Scientist: Which surface does the binder cover? The target is a bacterial protein annotated as containing a large polyvalent protein associated domain, and the binder is a 66-residue minibinder.

Target sequence: MKDERGLYYHPFPQNTHVRMYVRETGEGTCFRLWNSDDPNLWEEHGWVSYDAIRQASAMYKGEGFNPNEAYDIEVARELLRKTS

Starting binder: KKLSEKEIEKLERAYESMSDFLEELEAMIEEDEELSEEEREELRKIASFLRAHNRLTKGNIDWALN

In silico complex, binder last:
Amino acid sequence: MKDERGLYYHPFPQNTHVRMYVRETGEGTCFRLWNSDDPNLWEEHGWVSYDAIRQASAMYKGEGFNPNEAYDIEVARELLRKTS
Amino acid sequence: KKLSEKEIEKLERAYESMSDFLEELEAMIEEDEELSEEEREELRKIASFLRAHNRLTKGNIDWALN
């Protein structure tokens, strides 16, 4: 899907208020979070590379942050392929 | 139905656990004298990302409870 912020998917299919935006940069595939119920979220963080997400996952060993559940690299790559 | 009680409890535990980790991470970023400024900035970016993720988790909890 696409809008004025770019390409996105729904990381939680039942909650369409949340969008995961994707783009390709020199750092690789990057992600950014958006939530219509939390409008400041977008401005209070920035684009994060998949490599940085993996580094964060290695530092955090607790339950509930699993990059494969929200940061779907294969969905992101397919969205980017279709627009290239 | 949005989410089950068990799913909401799992999200609440995840939110609390990440919040505790973020407090430790942010304290380390500012207090560990062995970090270079470059290392400190990279960790700040990671912490900012994890805080955004944790706010998303809280948003899902609030969405599910409405």

Colleague: It covers a largely hydrophobic patch, including the target's F12, V18, L33, V48, A56, M59, Y60, F65 and Y71, with acidic D38 and E44 at one edge. The binder's first helix lies by Y60 and F65, while its second makes most of the contacts. All structures and binding effects here are computed predictions, not experimental measurements.

Scientist: The starting binder is our parent sequence. What does L25F+R55F do?

Colleague: The modelled interaction gets weaker. In the first helix, the binder's F25 gains contact with the target's A56 and M59. In the second, R55 forms salt bridges with the target's D38 and E44, whereas F55 holds nothing steadily, and the binder shifts. Losing that charge pairing probably outweighs the added hydrophobic contact.

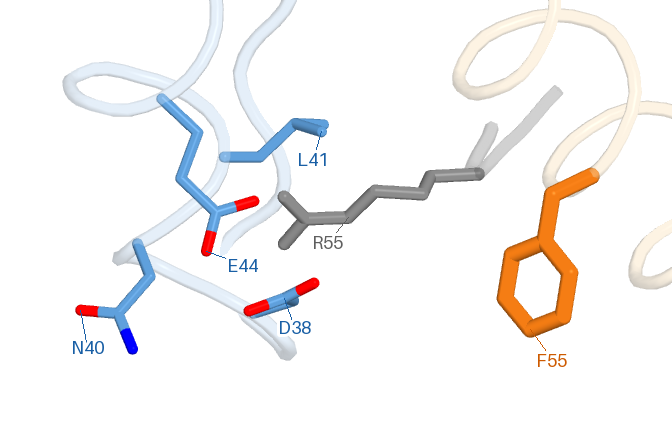
R55F near D38, L41 and E44, with the old side chain gray, the new one orange and target residues blue. Dashes in these pictures mark polar contacts in a single prediction; the text follows the consensus of the predictions, so the two can differ.

Scientist: What about A52G+L56A, both in the second helix?

Colleague: That weakens the modelled interaction. The binder's A52 rests against the target's H45, but glycine only grazes L33 and L41. The binder's L56 meets the target's F12, V18 and L33, and alanine falls short of L33. The pose moves too. Both substitutions remove nonpolar surface, so either could be responsible.

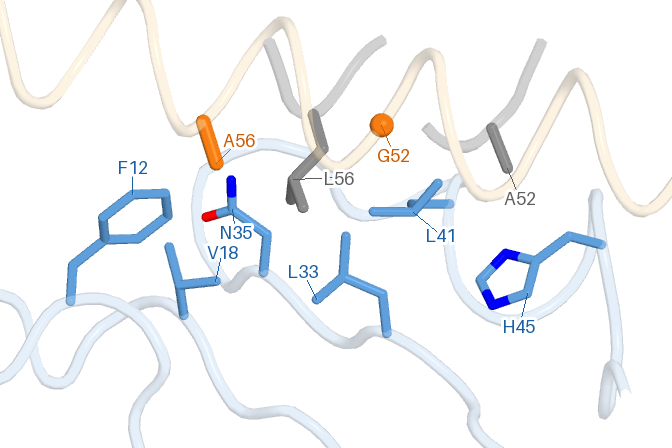
L56A and A52G with target F12, V18, L33 and H45.

Scientist: How does I46L+W63K fare?

Colleague: The modelled interaction becomes much weaker. Leucine at binder position 46, in the second helix, keeps the target's A56 but trades M59 for A52. Near that helix's end, W63 lies against the target's Q14 and N15, while lysine pairs with D37 instead. An exposed salt bridge may be a poor replacement for a broad ring, though the leucine could also hurt.

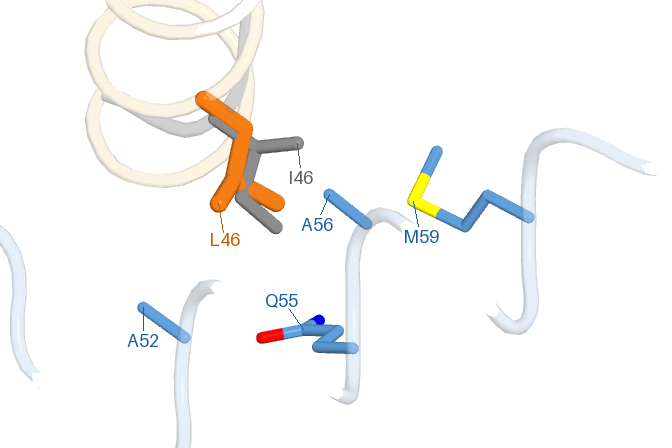
I46L beside target A52, A56 and M59.

Scientist: And K2E+L50F?

Colleague: This trial gives a weaker modelled interaction. The binder's K2, in the opening loop, only brushes the target's Q14, and glutamate makes no lasting contact. In the second helix, L50 sits against the target's A56 and F65, but phenylalanine meets I53, P67 and A70 as the binder moves. The ring may be too bulky for the original fit.

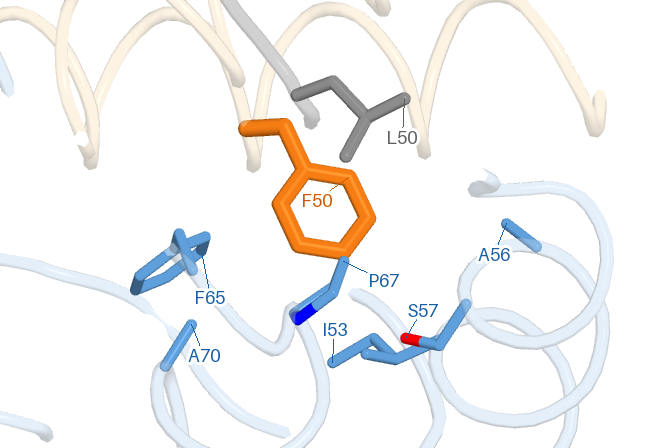
L50F among target I53, A56, F65, P67 and A70.

Scientist: What happens with A52G+T57I?

Colleague: Here the modelled interaction weakens sharply. The binder's T57, in the second helix, has no stable partner, and isoleucine reaches the target's F12. But G52 hardly meets the target's H45, and the pose shifts. Both trials containing A52G lose ground, perhaps because glycine removes a contact and destabilizes helices, though neither isolates it.

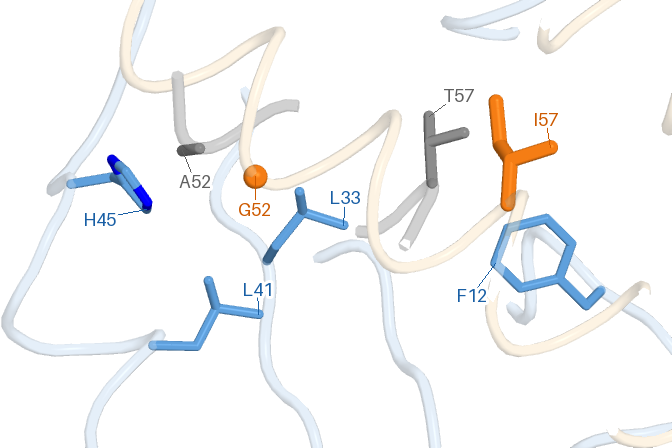
A52G and T57I with target F12, L33 and H45.

Scientist: What comes of F21K+L50K?

Colleague: A far weaker modelled interaction, with no reliable pose. In the parent sequence, F21 on the first helix covers the target's M59 and Y60, and L50 covers its A56 and F65. The lysines' contacts are unknown, but burying charges against such nonpolar surface is likely to be costly.

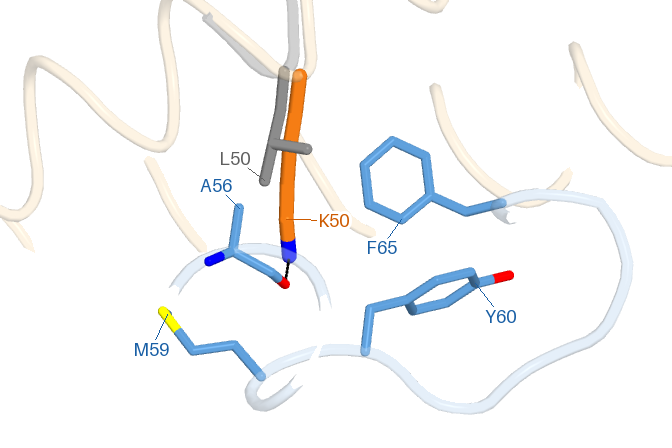
L50K near target A56, M59, Y60 and F65.

Scientist: How about A14T+A52Q?

Colleague: The modelled interaction is weaker than with the parent sequence. The binder slides, and its position 14, in the first helix, moves from the target's G64 to A70. Glutamine at binder position 52 keeps the target's H45 and adds L41, while the binder's S17 and M18 lose the target's Y60. Larger, more polar residues may fit these close approaches poorly.

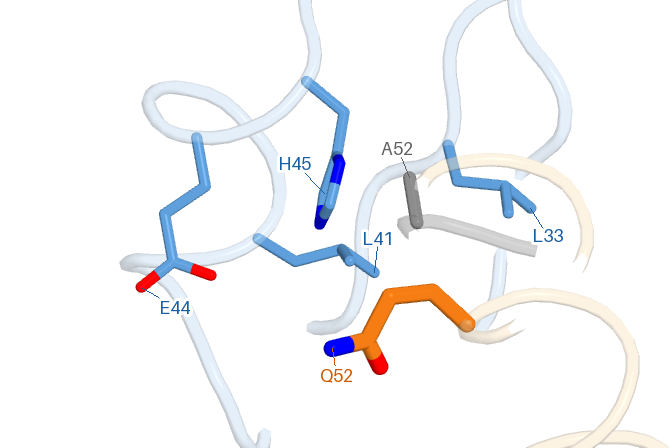
A52Q beside target L41, E44 and H45.

Scientist: What is the effect of K1N+S17A?

Colleague: The modelled interaction stays about the same. The binder's first residue loses a faint contact with the target's Q14. In the first helix, S17 hydrogen-bonds to the target's Y60, whereas alanine settles against G64 and F65 in a shifted pose. That hydrogen bond appears replaceable. The parent sequence is kept.

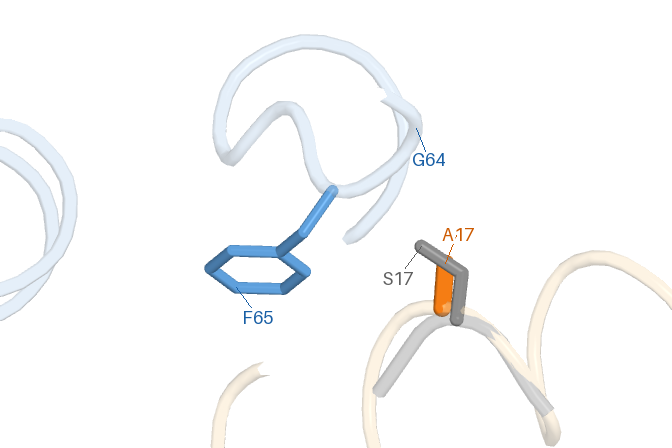
S17A near target G64 and F65, with the old binder laid onto the new pose.

Scientist: And R13Q+L56W?

Colleague: That makes the modelled interaction much weaker. The binder's R13, in the first helix, gives up only a marginal contact with the target's E63. Tryptophan at binder position 56 retains leucine's partners and adds the target's P11, N35 and L41. The contacts alone don't explain the drop, though the large ring may crowd the site.

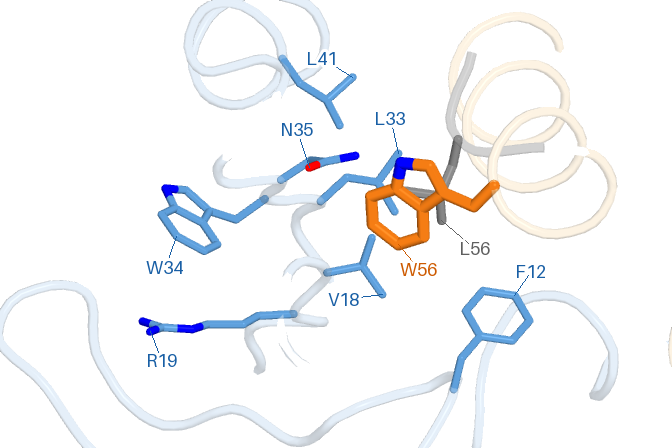
L56W among target F12, V18, L33, N35 and L41.

Scientist: What does F49M+L50I do?

Colleague: It leaves the modelled interaction essentially unchanged. The binder's F49, midway along the second helix, meets the target's V48, I53, A56, F65 and Y71. As the pose shifts, methionine keeps V48 and Y71 and extends toward F31, R32, L33 and H45. The binder's I50 keeps the target's F65 and trades A56 for Y71. This region seems to accept different hydrophobic shapes.

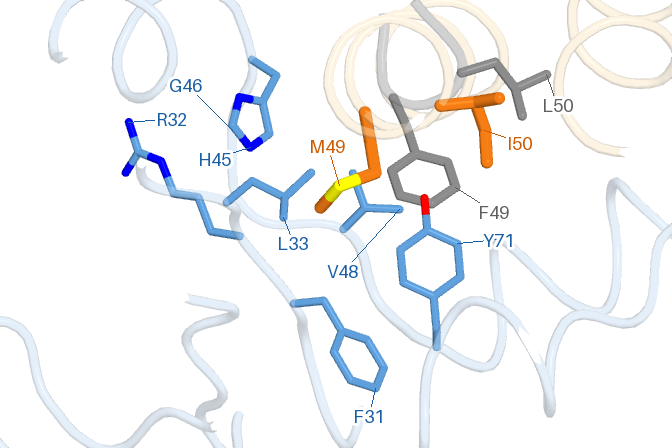
F49M and L50I with target F31, L33, V48 and Y71.

Scientist: How does S17T+I46L turn out?

Colleague: The modelled interaction weakens. The binder's T17 still touches the target's Y60, but without the hydrogen bond, and L46 keeps isoleucine's partners, A56 and M59. Since S17A loses the same bond without evident harm, the contacts explain little. I46L now appears in two weaker designs, so isoleucine's shape may matter.

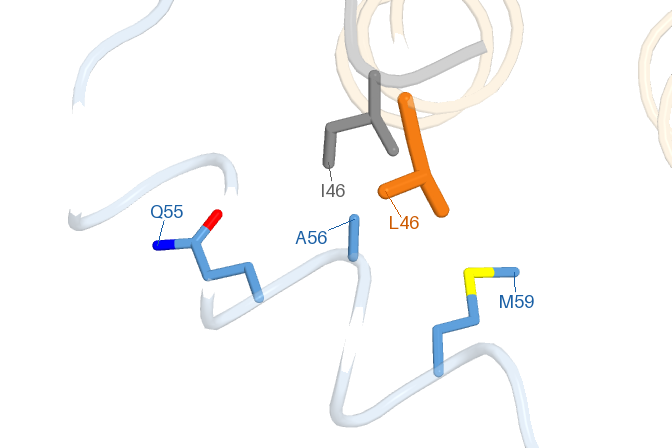
I46L beside target Q55, A56 and M59.

Scientist: What about R40K+S48Y, in the second helix?

Colleague: The result is a weaker modelled interaction. Neither arginine nor lysine at binder position 40 holds the target. The binder's S48 skims the target's E44 and H45, and tyrosine presses against both and L41. The binder moves, and its S17 and M18 leave the target's Y60, so the added bulk may displace it.

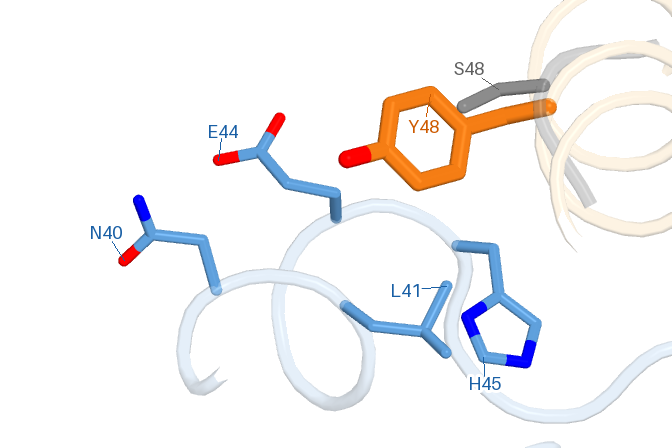
S48Y near target L41, E44 and H45, with the old binder laid onto the new pose.

Scientist: And S17L+F49W?

Colleague: There is no clear change in the modelled interaction. The binder's L17 lies against the target's G64 instead of bonding to Y60. In the shifted pose, its W49 keeps the target's V48 and I53, reaches M20, F31 and L33, and hydrogen-bonds to the G46 backbone. These gains may simply offset leaving A56, F65 and Y71.

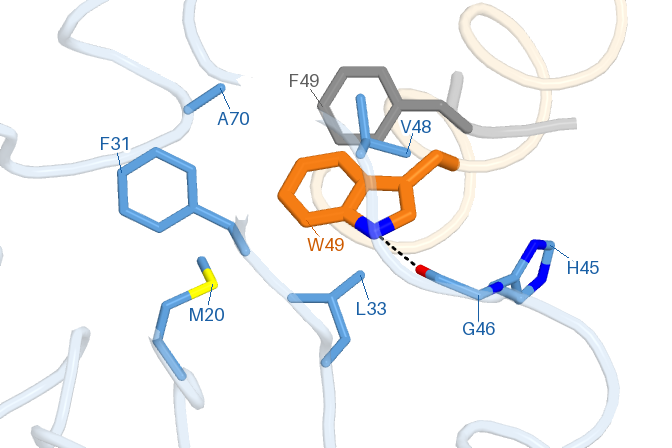
F49W among target M20, F31, L33, G46 and V48.

Scientist: What happens with F49N+L50Y?

Colleague: The modelled interaction gets far weaker. The binder's N49 keeps the target's V48 and hydrogen-bonds to Y71, but loses I53, A56 and F65. The binder's Y50 also gives up F65, for Y71. Polar groups probably suit this hydrophobic center badly, even when one finds a hydrogen bond.

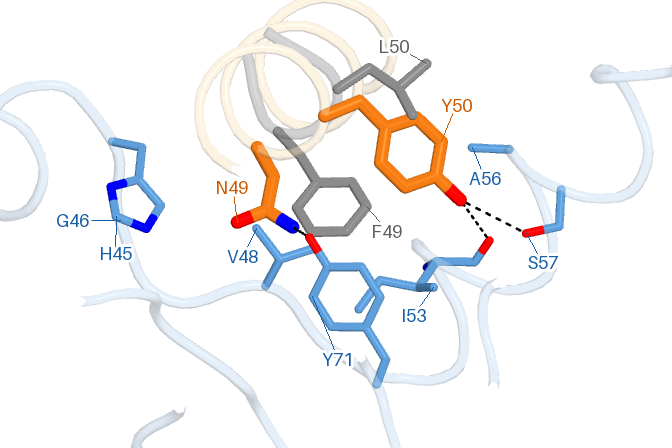
F49N and L50Y with target V48, I53, A56 and Y71.

Scientist: How does L43W+L56G compare?

Colleague: Its modelled interaction is much weaker. Early in the second helix, the binder's W43 adds the target's Q55 and A56 to leucine's contact with M59. But G56 scarcely reaches the target's F12 and V18, loses L33, and the pose shifts. Smaller and larger replacements for L56 all accompany losses, suggesting that leucine is well sized, although each comes with another substitution.

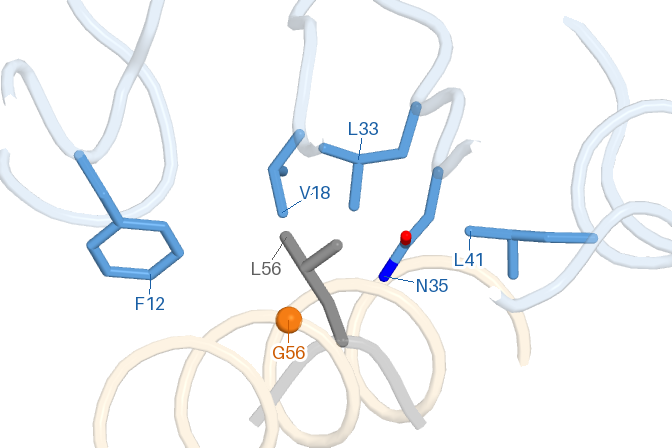
L56G near target F12, V18 and L33.

Scientist: What does F49L+N60Q give?

Colleague: The modelled interaction gets stronger. The binder's L49 keeps the target's V48, I53, A56 and F65, exchanging Y71 for A52. Late in the second helix, Q60 preserves asparagine's contact with the target's F12 and hydrogen bond to N15, and also lies against N15. The binder's S48 gains hydrogen bonds to the target's H45. A compact hydrophobe and a longer amide may seat the helix better, but their shares can't be separated. This becomes the parent sequence.

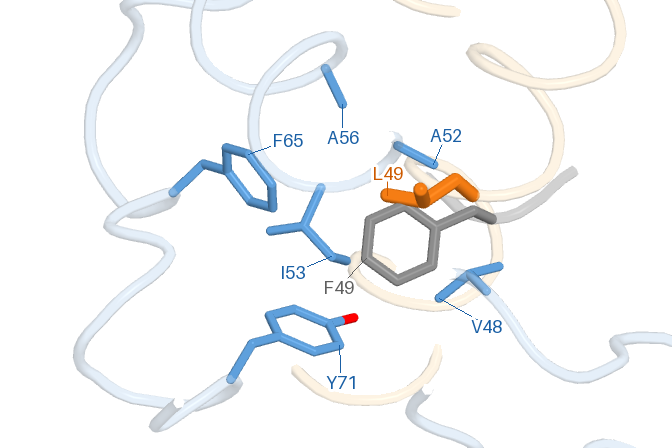
F49L among target V48, A52, I53, A56, F65 and Y71.

Scientist: And E42W+T57I on that parent sequence?

Colleague: These strengthen the modelled interaction further. Neither E42 nor T57 in the binder's second helix has a steady partner, but W42 lies against the target's A52 and Q55, and I57 against F12. The binder shifts, its S17 and M18 leaving the target's Y60 while its L3 and L11 reach Q14 and F12. Extra nonpolar coverage probably helps, though T57I also appears in a much weaker design with A52G, and neither substitution is tested alone. Both are kept.

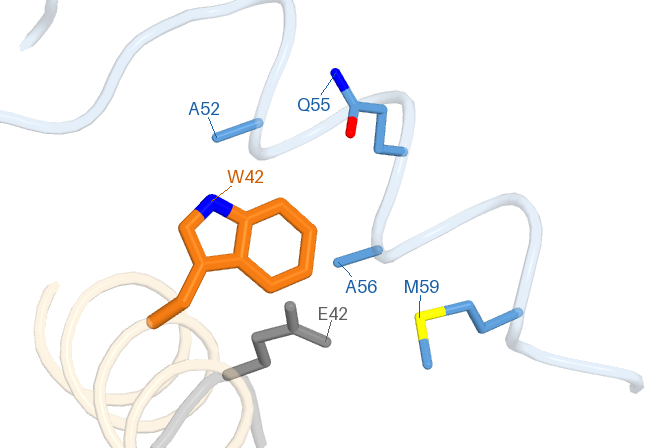
E42W beside target A52, Q55, A56 and M59.

Scientist: Which design is best overall?

Colleague: The one carrying E42W+F49L+T57I+N60Q. Its modelled interaction is far stronger than the starting binder's, and its interface is predicted with confidence.

Final binder: KKLSEKEIEKLERAYESMSDFLEELEAMIEEDEELSEEEREWLRKIASLLRAHNRLIKGQIDWALN

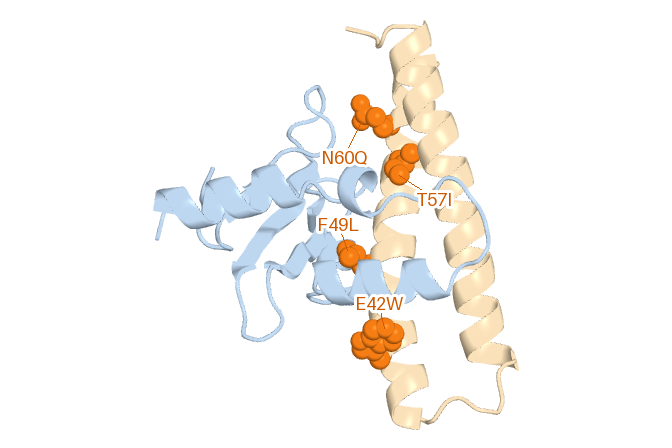
The final complex, with the target pale blue, the binder pale orange and side chains that differ from the start as orange spheres.

Scientist: So what does this target want from a binder?

Colleague: The predictions favor a well-fitted hydrophobic face on the second helix. In the final pose, the binder's I46, L49 and L50 cover the target's V48, A56 and Y71, with L49 also reaching L33. Leucine at binder position 56 fills the site by the target's F12, V18 and L33, and a small alanine at 52 sits against H45. The binder's W42 and I57 extend this face, while F21 on the first helix covers the target's Y60 and F65.

Among polar contacts, they favor keeping the binder's R55 beside the target's D38 and E44, and an amide at 60 bonding to N15. The binder's H53 bonds to the target's Y71 at both start and finish, but is never varied.

With the caution that every trial pairs substitutions, the predictions disfavor lysine at binder position 21, charged or polar groups at 49 and 50, glycine at 52 or 56, leucine at 46, and large rings at 48, 50 or 56. They favor side chains whose size and chemistry match the site over those that merely touch more of the target.